How does a protein get a grip on a surface where oily side chains sit among charges and bare backbone? It has to cover the oily groups without crowding them, and find partners for the polar groups it takes away from water. Our target, a DUF1905 domain-containing protein from Erythrobacteraceae, poses this problem across a patch of strands and loops. Nothing here is measured in a lab: every structure and every effect is a computed prediction.

The target sequence is: MSREVHFTASIETVFIEVGFDPAWFVTLPPAAAAEITAITLASGARRAFGAVKVEARIGGSEWKTQLNAGADTWTLPIKKPVRLAEGLTSGVPLAVSLKVL

The starting binder, a nanobody, is: QVQLQESGGGLVQPGGSLRLSCAASGSIAGLFYLGWYRQAPGKQREQVATIVFGAEPEYADSVKGRFTISRDNAKNTVYLQMNSLKPEDTAVYYCNAAQLVKPGTKENSWGQGTQVTVSS

Predicted starting complex, target first:
């Protein structure tokens, strides 16, 4: 089974608090989320705080991070250095590649 | 809903240290954030420190350099290390979690709180 998943999604933001940066993330589309779930079940990948470790790639940026569990999907946090390096803005579709570690 | 349990509060002298713990259990669907808030008598609850999963921790100005938030994923626990404590840090400290209920929308869950008293 391939450990790689590819999809297109838009960045979402959620307000945290005054004086704090908002959270930036993408929500995996249903097909991509199902692929991740199947890979984690087949490999026995452990979850902590509902997390699955991945290597993510957006544009020229590649970094290790984790997916956070949702009810029927996964979310990928987008850290600030990647957002700035790739000039990312919310609401714009972007291509994402994930490799389950 | 995630369930949160704080521990580690107590009475400490000025200049002392405490380490608060927040253990998370229950439903973690959509969980992306844990943070510490505090409420002193007669004051509004204020944000102290936050950890958004996958991002750098953030701190209120009043605690920068003295407090450190950290996460132990293996134990589903977040810590607040509080050093150089001052009487104005006296408060009930609450752990807060945020879960995404739908794209762009969060809901918060709160622990019961743990008292920190800094007094000579």
């Amino acid at each position: 089974m391939s450990r790689e998943v590819h999809f297109t999604a838009s960045i979402e933001t959620v307000f945290i608090e005054v004086g704090f940066d908002p959270a930036w993330f993408v929500t995996l589309p249903p097909a991509a989320a199902a692929e991740i779930t199947a890979i984690t079940l087949a490999s026995g990948a452990r979850r902590a705080f509902g997390a699955v470790k991945v290597e993510a790639r957006i544009g020229g940026s590649e970094w290790k991070t984790q997916l956070n569990a949702g009810a029927d999907t996964w979310t990928l946090p987008i850290k600030k250095p990647v957002r700035l390096a790739e000039g990312l803005t919310s609401g714009v579709p972007l291509a994402v590649s994930l490799k389950v570690l | 809903q995630v369930q949160l349990q704080e521990s580690g509060g107590g009475l400490v002298q000025p200049g002392g240290s405490l380490r608060l713990s927040c253990a998370a259990s229950g439903s973690i669907a959509g969980l992306f954030y844990l943070g510490w808030y505090r409420q002193a008598p007669g004051k509004q609850r204020e944000q102290v420190a936050t950890i958004v999963f996958g991002a750098e921790p953030e701190y209120a100005d009043s605690v920068k350099g003295r407090f450190t938030i950290s996460r132990d994923n293996a134990k589903n626990t977040v810590y607040l290390q509080m050093n150089s404590l001052k009487p104005e840090d006296t408060a009930v400290y609450y752990c807060n979690a945020a879960q995404l209920v739908k794209p762009g929308t969060k809901e918060n869950s709160w622990g019961q709180g743990t008292q920190v008293t800094v007094s000579s």

Numbering runs sequentially along each chain, without an antibody scheme. Substitutions are always in the binder, mostly in its three binding loops, CDR1 to CDR3. Each mutant is made from the running best and compared with it, beginning with the starting design.

Binder Gly30 in CDR1 makes a backbone-to-backbone hydrogen bond with target Ala69. Gly54 in CDR2 grazes target Thr65, Pro77 and Lys79, and the backbone of Gly104 in CDR3 bonds to target Glu12. Would you regret ordering G30S, G54H and G104V together? Probably: predicted binding gets far worse, and no reliable complex emerges. Glycine allows close approaches and unusual backbone angles, so any of these side chains might obstruct the fit.

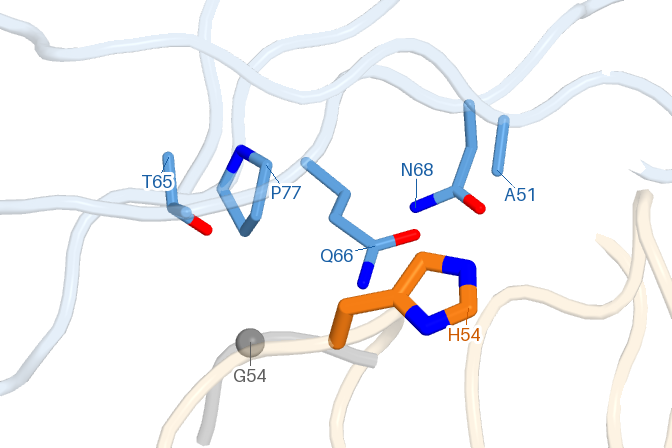
G54H near target Thr65, Gln66, Asn68 and Pro77, with the old side chain gray, the new one orange and target residues blue. Dashes in these pictures mark polar contacts in a single prediction; only those that persist from model to model count as bonds in the text.

Binder Ala29 skims the target's Ala69 to Ala71, while in CDR3, Leu100 rests on target Phe25 and Lys106 on target Val14. If the running best acquires A29F, L100I and K106V, which way would binding move? Steeply downward, the prediction says, leaving no dependable pose. The substitutions are all oily, but a bulky ring or a branch close to the backbone may be the wrong shape.

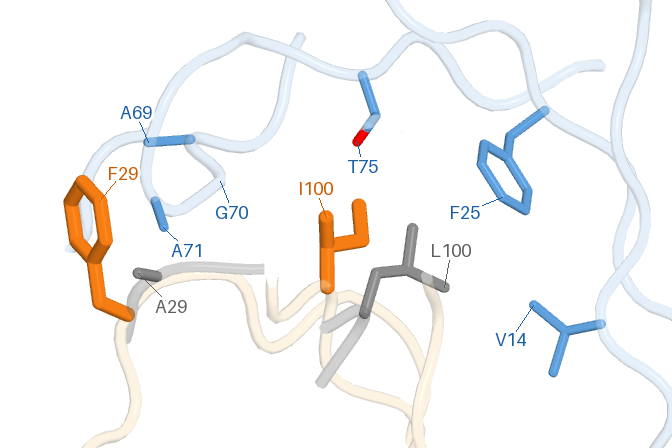
A29F and L100I with target Val14, Phe25 and Ala69 to Ala71.

How do V52L, F53L and L100W change binding, given that CDR2's Val52 meets target Ala23, Phe53 meets target Phe49 and Asn68, and Leu100 meets target Phe25? They erode predicted binding severely, and the placement becomes uncertain. Losing the ring at 53 could leave a gap, while the larger residues could crowd their neighbors.

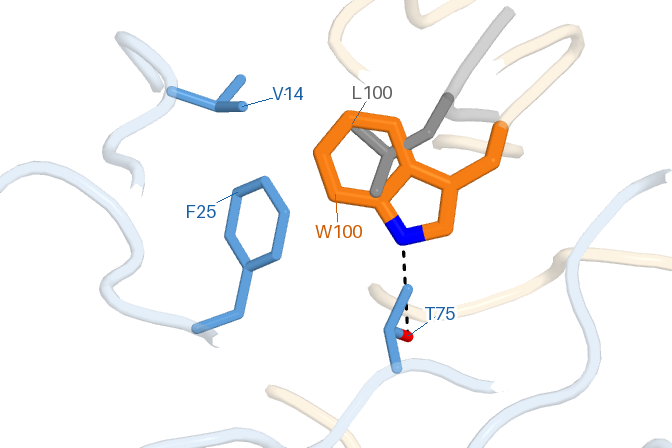
L100W beside target Val14, Phe25 and Thr75.

Binder Leu31 leans on target Phe49, and Lys106 on target Val14. Glu58 in CDR2 touches target Phe20 and Asp21, bonding to the latter's backbone despite their like charges. Is a mutant with L31V, E58Y and K106V an order to regret? Likely so: modelled binding is worse, with no trustworthy pose. Any relief from charge repulsion may be outweighed by the valines' shorter reach.

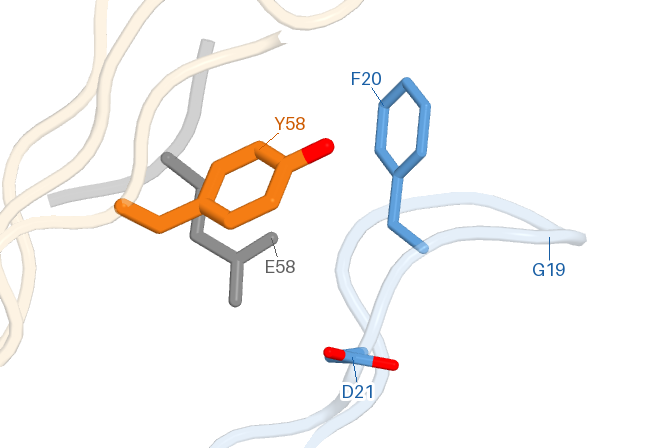
E58Y beside target Gly19, Phe20 and Asp21.

Suppose the running best takes E58D and K106V, shortening the side chains at target Asp21 and Val14. Where does binding go? Far down, by prediction, and the complex is unresolved. Aspartate keeps the repelling charge, and valine lacks lysine's length and charge. K106V is common to this mutant and earlier losses, which raises suspicion without isolating it.

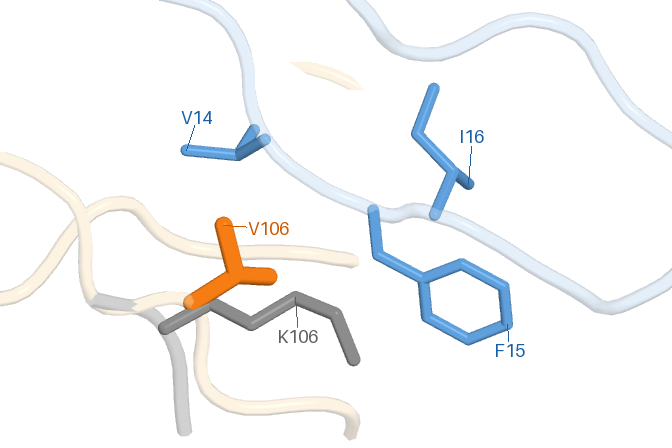
K106V with target Val14, Phe15 and Ile16.

Binder Tyr33 in CDR1 covers target Ile16, and Phe53 lies against target Phe49 and Asn68. What do Y33W and F53S do? They sharply weaken computed binding, leaving no clear docking position. Serine cannot replace an aromatic face, and tryptophan may be too wide for tyrosine's place.

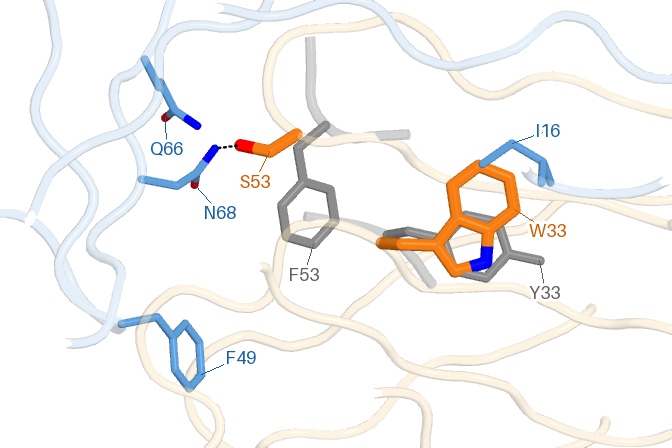
F53S and Y33W among target Ile16, Phe49, Gln66 and Asn68.

In CDR3, Pro103 brushes target Glu12, close to where Lys106 meets target Val14. Would P103D with K106E be a regrettable purchase? Probably, since predicted binding falls heavily and no firm pose remains. Adding acids near a target glutamate invites repulsion, and removing proline may loosen the loop.

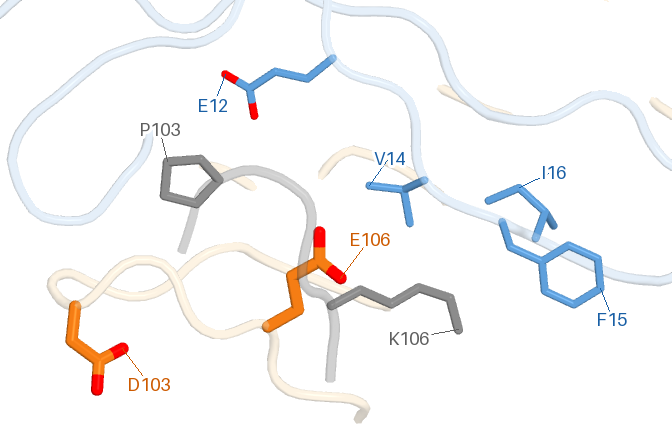
K106E and P103D, overlaid on the running best's pose, near target Glu12, Val14, Phe15 and Ile16.

Binder Thr50 in CDR2 sits against target Phe20, and Glu58 against target Phe20 and Asp21. With T50P and E58N, which direction would binding take? Probably neither: the prediction stays about flat. Pro50 keeps the Phe20 contact, while Asn58 only grazes that ring. Binder Tyr33 now reaches Phe20, and framework residues Tyr37 and Gln47 bond to target Glu17, but Gln47 leaves Phe20 and Gly104 loses its bond to target Glu12. Gains and losses seem to cancel, and Glu58 looks dispensable. The starting design remains the running best.

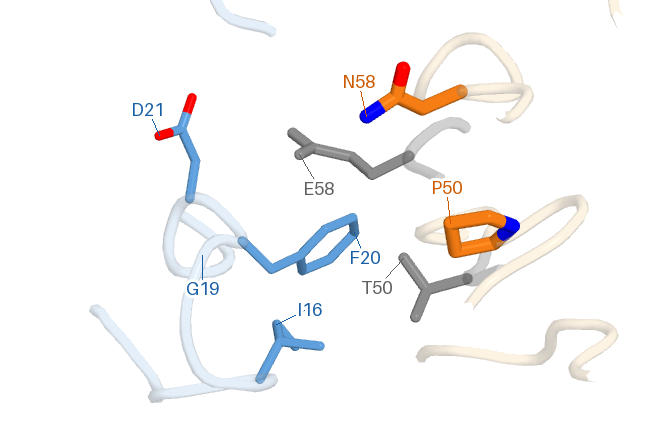
E58N and T50P with target Ile16, Gly19, Phe20 and Asp21.

Binder Leu34 and Phe53 both press on target Phe49, with Phe53 also at target Asn68, and Tyr59 just reaches target Phe20. How do L34W, F53L and Y59L affect binding? They cut it drastically in the prediction, which settles on no convincing complex. Enlarging one neighbor of Phe49 while shrinking another plausibly spoils the pocket around it.

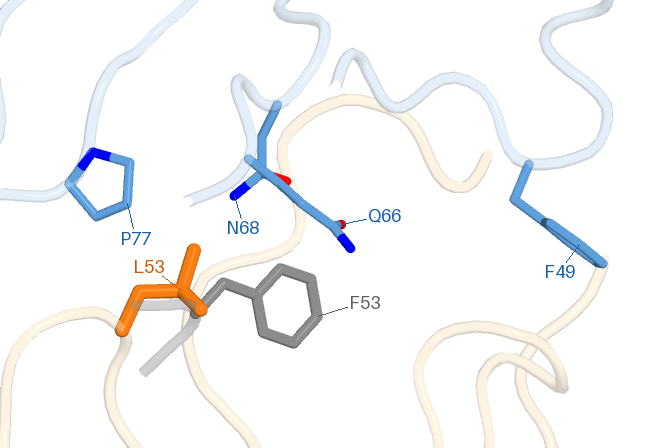
F53L near target Phe49, Gln66, Asn68 and Pro77.

Would you be sorry to order G54Q, E58Y and K106L, which alter the binder beside target Thr65, Asp21 and Val14, respectively? Most likely: expected binding is much poorer, and the pose is in doubt. Leucine keeps some of lysine's hydrocarbon but none of its polar tip, and glutamine may not fit where glycine does.

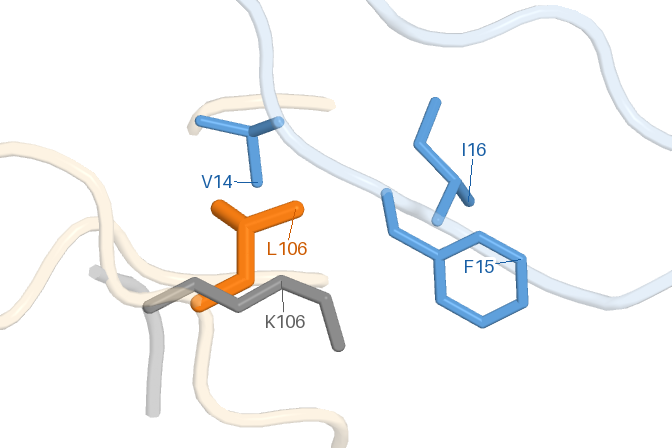
K106L with target Val14, Phe15 and Ile16.

Binder Phe32 in CDR1 spans target Ile16 and Ala23, while Gly54 passes lightly over target Thr65, Pro77 and Lys79. If the running best gains F32W and G54P, how would binding shift? Strongly downward, we predict, with no credible pose. The larger ring may crowd the target, or proline may lock CDR2 into an unsuitable shape.

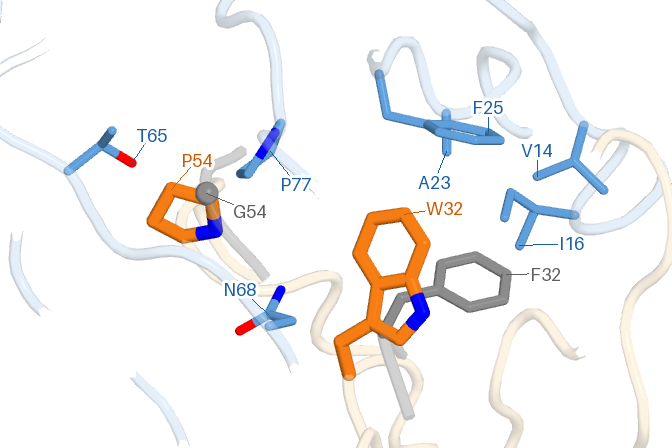
F32W and G54P among target Val14, Ile16, Ala23, Thr65 and Pro77.

Binder Ala55 in CDR2 has no consistent target contact, and Gly104 bonds through its backbone to target Glu12. What do A55I and G104R do to binding? They boost predicted binding greatly, and this mutant becomes the running best. Ile55 lies on target Pro77 and Lys79, plausibly covering hydrocarbon that alanine cannot reach. Arg104 gives up the Glu12 bond and only brushes target Thr13 and Val14, though its charge may suit the nearby acid. Neither substitution can take sole credit.

The binder's framework gains contacts too: Tyr37 bonds to target Glu17, Asn73 pairs backbones with target Ala48, and Val78 meets target Phe49. Meanwhile, binder Phe32 leaves target Ile16, Gln47 leaves Glu17, and Glu58 leaves Phe20.

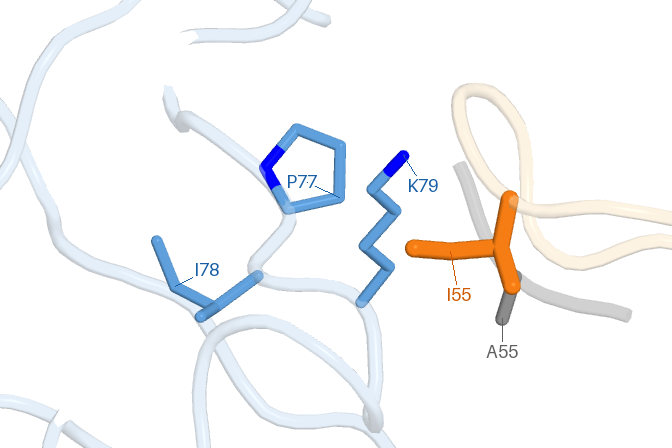
A55I beside target Pro77, Ile78 and Lys79.

In this running best, neither Leu34 in CDR1 nor Ala98 in CDR3 holds a steady target contact. Is adding L34M and A98K something you would regret? Probably; predicted binding gets worse. Met34 reaches target Phe49, and Lys98 and Phe32 reach target Ile16. However, binder Val78 loses Phe49, and Lys106 leaves Ile16, moving its backbone-directed hydrogen bond to target Phe15. The new contacts may simply displace better ones.

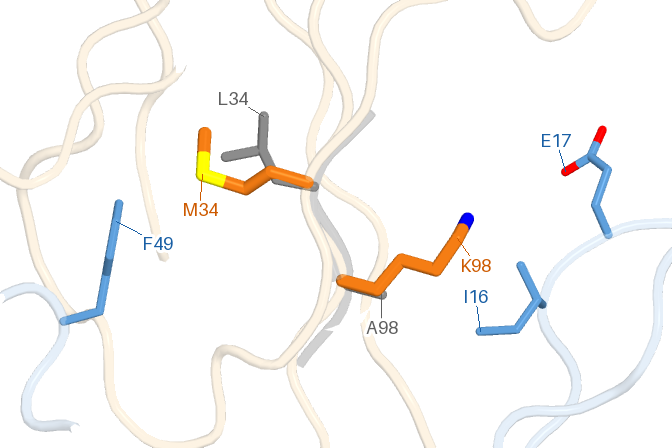
A98K and L34M with target Ile16, Glu17 and Phe49.

Binder Gly30 still bonds to target Ala69, Phe32 now rests on target Val14 and Ala23, and Tyr33 covers target Ile16. Where would G30Q, F32S and Y33A send binding? A long way down, according to the prediction, which offers no reliable pose. Stripping out both rings probably uncovers the target's oily strand residues, and the glycine is lost too.

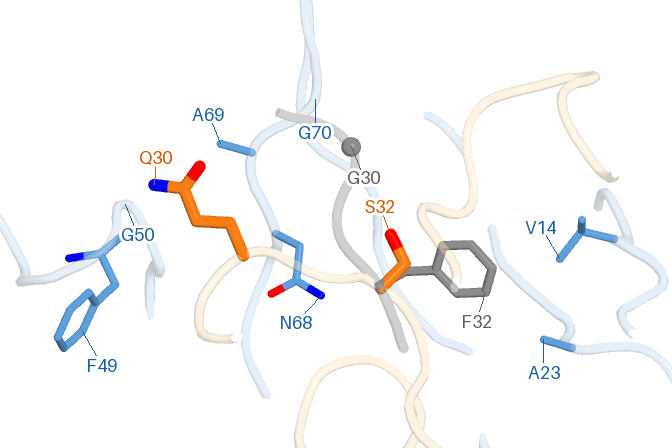
F32S and G30Q near target Val14, Ala23, Asn68 and Ala69.

Binder Lys106 now stretches along target Val14, Phe15 and Ile16 and bonds to Ile16's backbone, while Pro103 grazes target Glu12. How do P103D and K106V change binding? They reduce computed binding greatly. Asp103 makes no lasting contact, and Val106 keeps only Val14, suggesting that lysine's reach and polar tip matter. Binder Arg104 gains a salt bridge to Glu12, and Phe32 and Asn108 engage Ile16. Against that, Phe32 loses target Ala23, and the framework bonds to target Glu17 and Ala48 disappear. A new salt bridge need not mean a better interface.

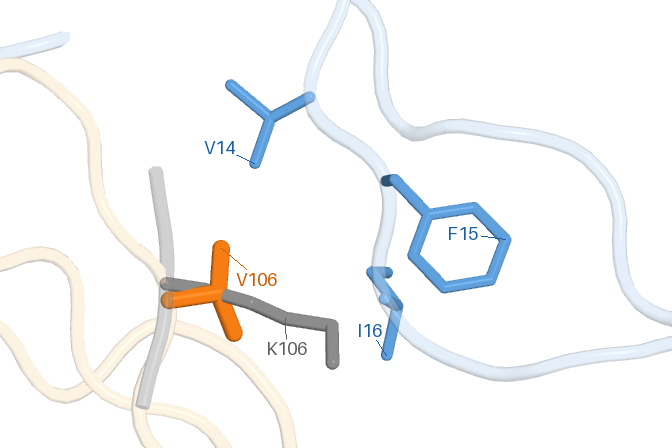
K106V alongside target Val14, Phe15 and Ile16.

Binder Ala29 and Gly30 run beside the target's Ala69 to Ala71, and Val52 lightly touches target Ile16 and Ala23. Would ordering A29Y, G30Y and V52Y bring regret? Very likely: modelled binding is far weaker, with no definite pose. Where backbones come close enough to bond, there may be no room for tyrosine rings.

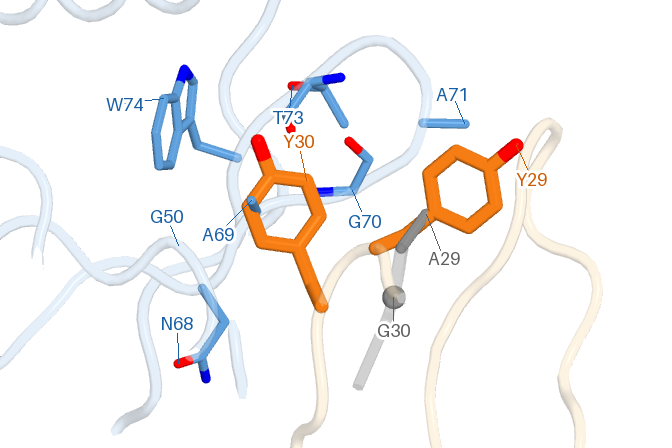
G30Y and A29Y, overlaid on the running best's pose, near target Asn68, Ala69, Gly70 and Ala71.

Binder Glu58, Ala98 and Lys102 currently lack stable target contacts. If the running best picks up E58K, A98K and K102R, which way does binding go? Upward, by prediction, making this the new running best. Lys58 lies on target Phe20 and bonds to target Gly19's backbone. Lys98 covers target Ile16 and forms a salt bridge with target Glu17, while Arg102 stays unengaged. Lysine's oily stem and positive tip seem suited to this greasy, acidic loop.

Binder Leu34 regains target Phe49, Phe53 trades a backbone bond with target Asn68 for packing, and Lys106 adds a bond to target Phe15's backbone. Gly54 loses a bond to target Thr65, and Ile55 leaves target Pro77. A98K also appears in the weaker L34M mutant, without the salt bridge, so its value may depend on its companions.

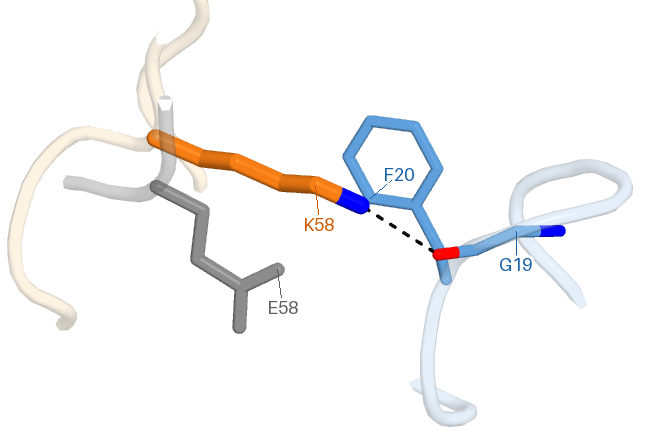
E58K beside target Gly19 and Phe20.

What happens with L34Y, G54I and L100F, when Leu34 touches target Phe49, Gly54 skims target Thr65, Gln66 and Pro77, and Leu100 covers target Val14 and Phe25? Predicted binding drops steeply, and no pose can be trusted. Every substitution adds bulk, so overpacking is a reasonable guess.

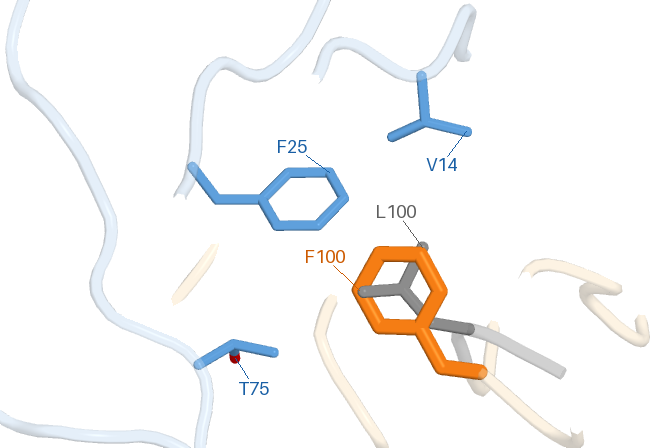
L100F with target Val14, Phe25 and Thr75.

Binder Gly30 keeps its backbone bond with target Ala69, and Tyr33 covers target Ile16 and Phe20. Would you regret G30S and Y33K? Probably: computed binding is far worse, and the arrangement is uncertain. Lysine offers a charge near target Glu17 but cannot replace a flat ring, and even serine may disturb the approach to Ala69.

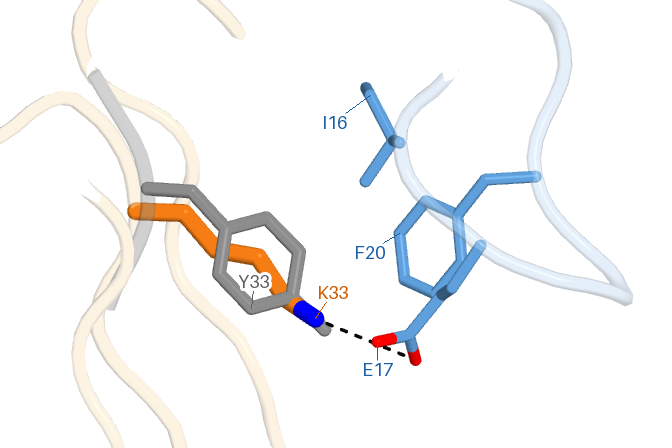
Y33K near target Ile16, Glu17 and Phe20.

The best design overall carries A55I, E58K, A98K, K102R and G104R. It is predicted to bind far better than the start, with a confidently modelled interface.

Its sequence is: QVQLQESGGGLVQPGGSLRLSCAASGSIAGLFYLGWYRQAPGKQREQVATIVFGIEPKYADSVKGRFTISRDNAKNTVYLQMNSLKPEDTAVYYCNAKQLVRPRTKENSWGQGTQVTVSS

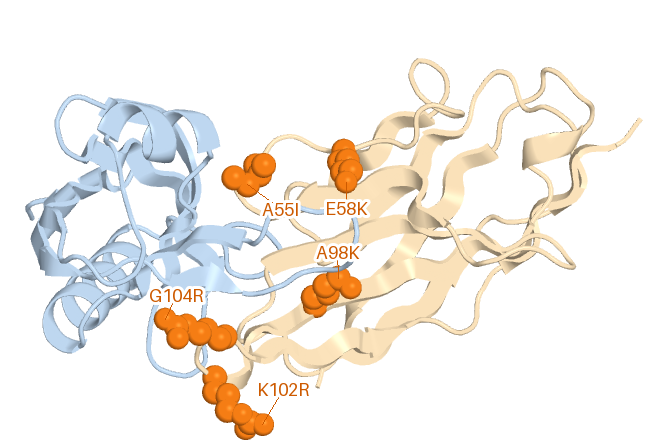
The final complex, target pale blue and binder pale orange, with side chains that differ from the start as orange spheres.

So what does this target want? The predictions favor enclosing its Phe49 with binder Ile28, Leu31, Leu34 and Phe53, supported by framework Arg71 and Asn76. They favor aromatic rings at binder 32 and 33 and leucine at 100, covering the target's Val14, Ile16, Phe20, Ala23 and Phe25. They also favor backbone pairing from binder Gly30 to target Ala69 and from Asn73 to target Ala48.

Around the target's Val14 to Phe20, the preferred side chains are long and positive, with lysines at binder 58, 98 and 106, while Tyr37 bonds to target Glu17. Isoleucine at 55, against target Lys79, is favored together with arginine at 104.

The predictions discourage replacing Gly30, Gly54 or Lys106, losing the rings at 32, 33 or 53, adding acids to the tip of CDR3, and forcing larger rings into occupied spaces. Because every mutant combines substitutions, these are patterns across mutants, and no single position is tested alone.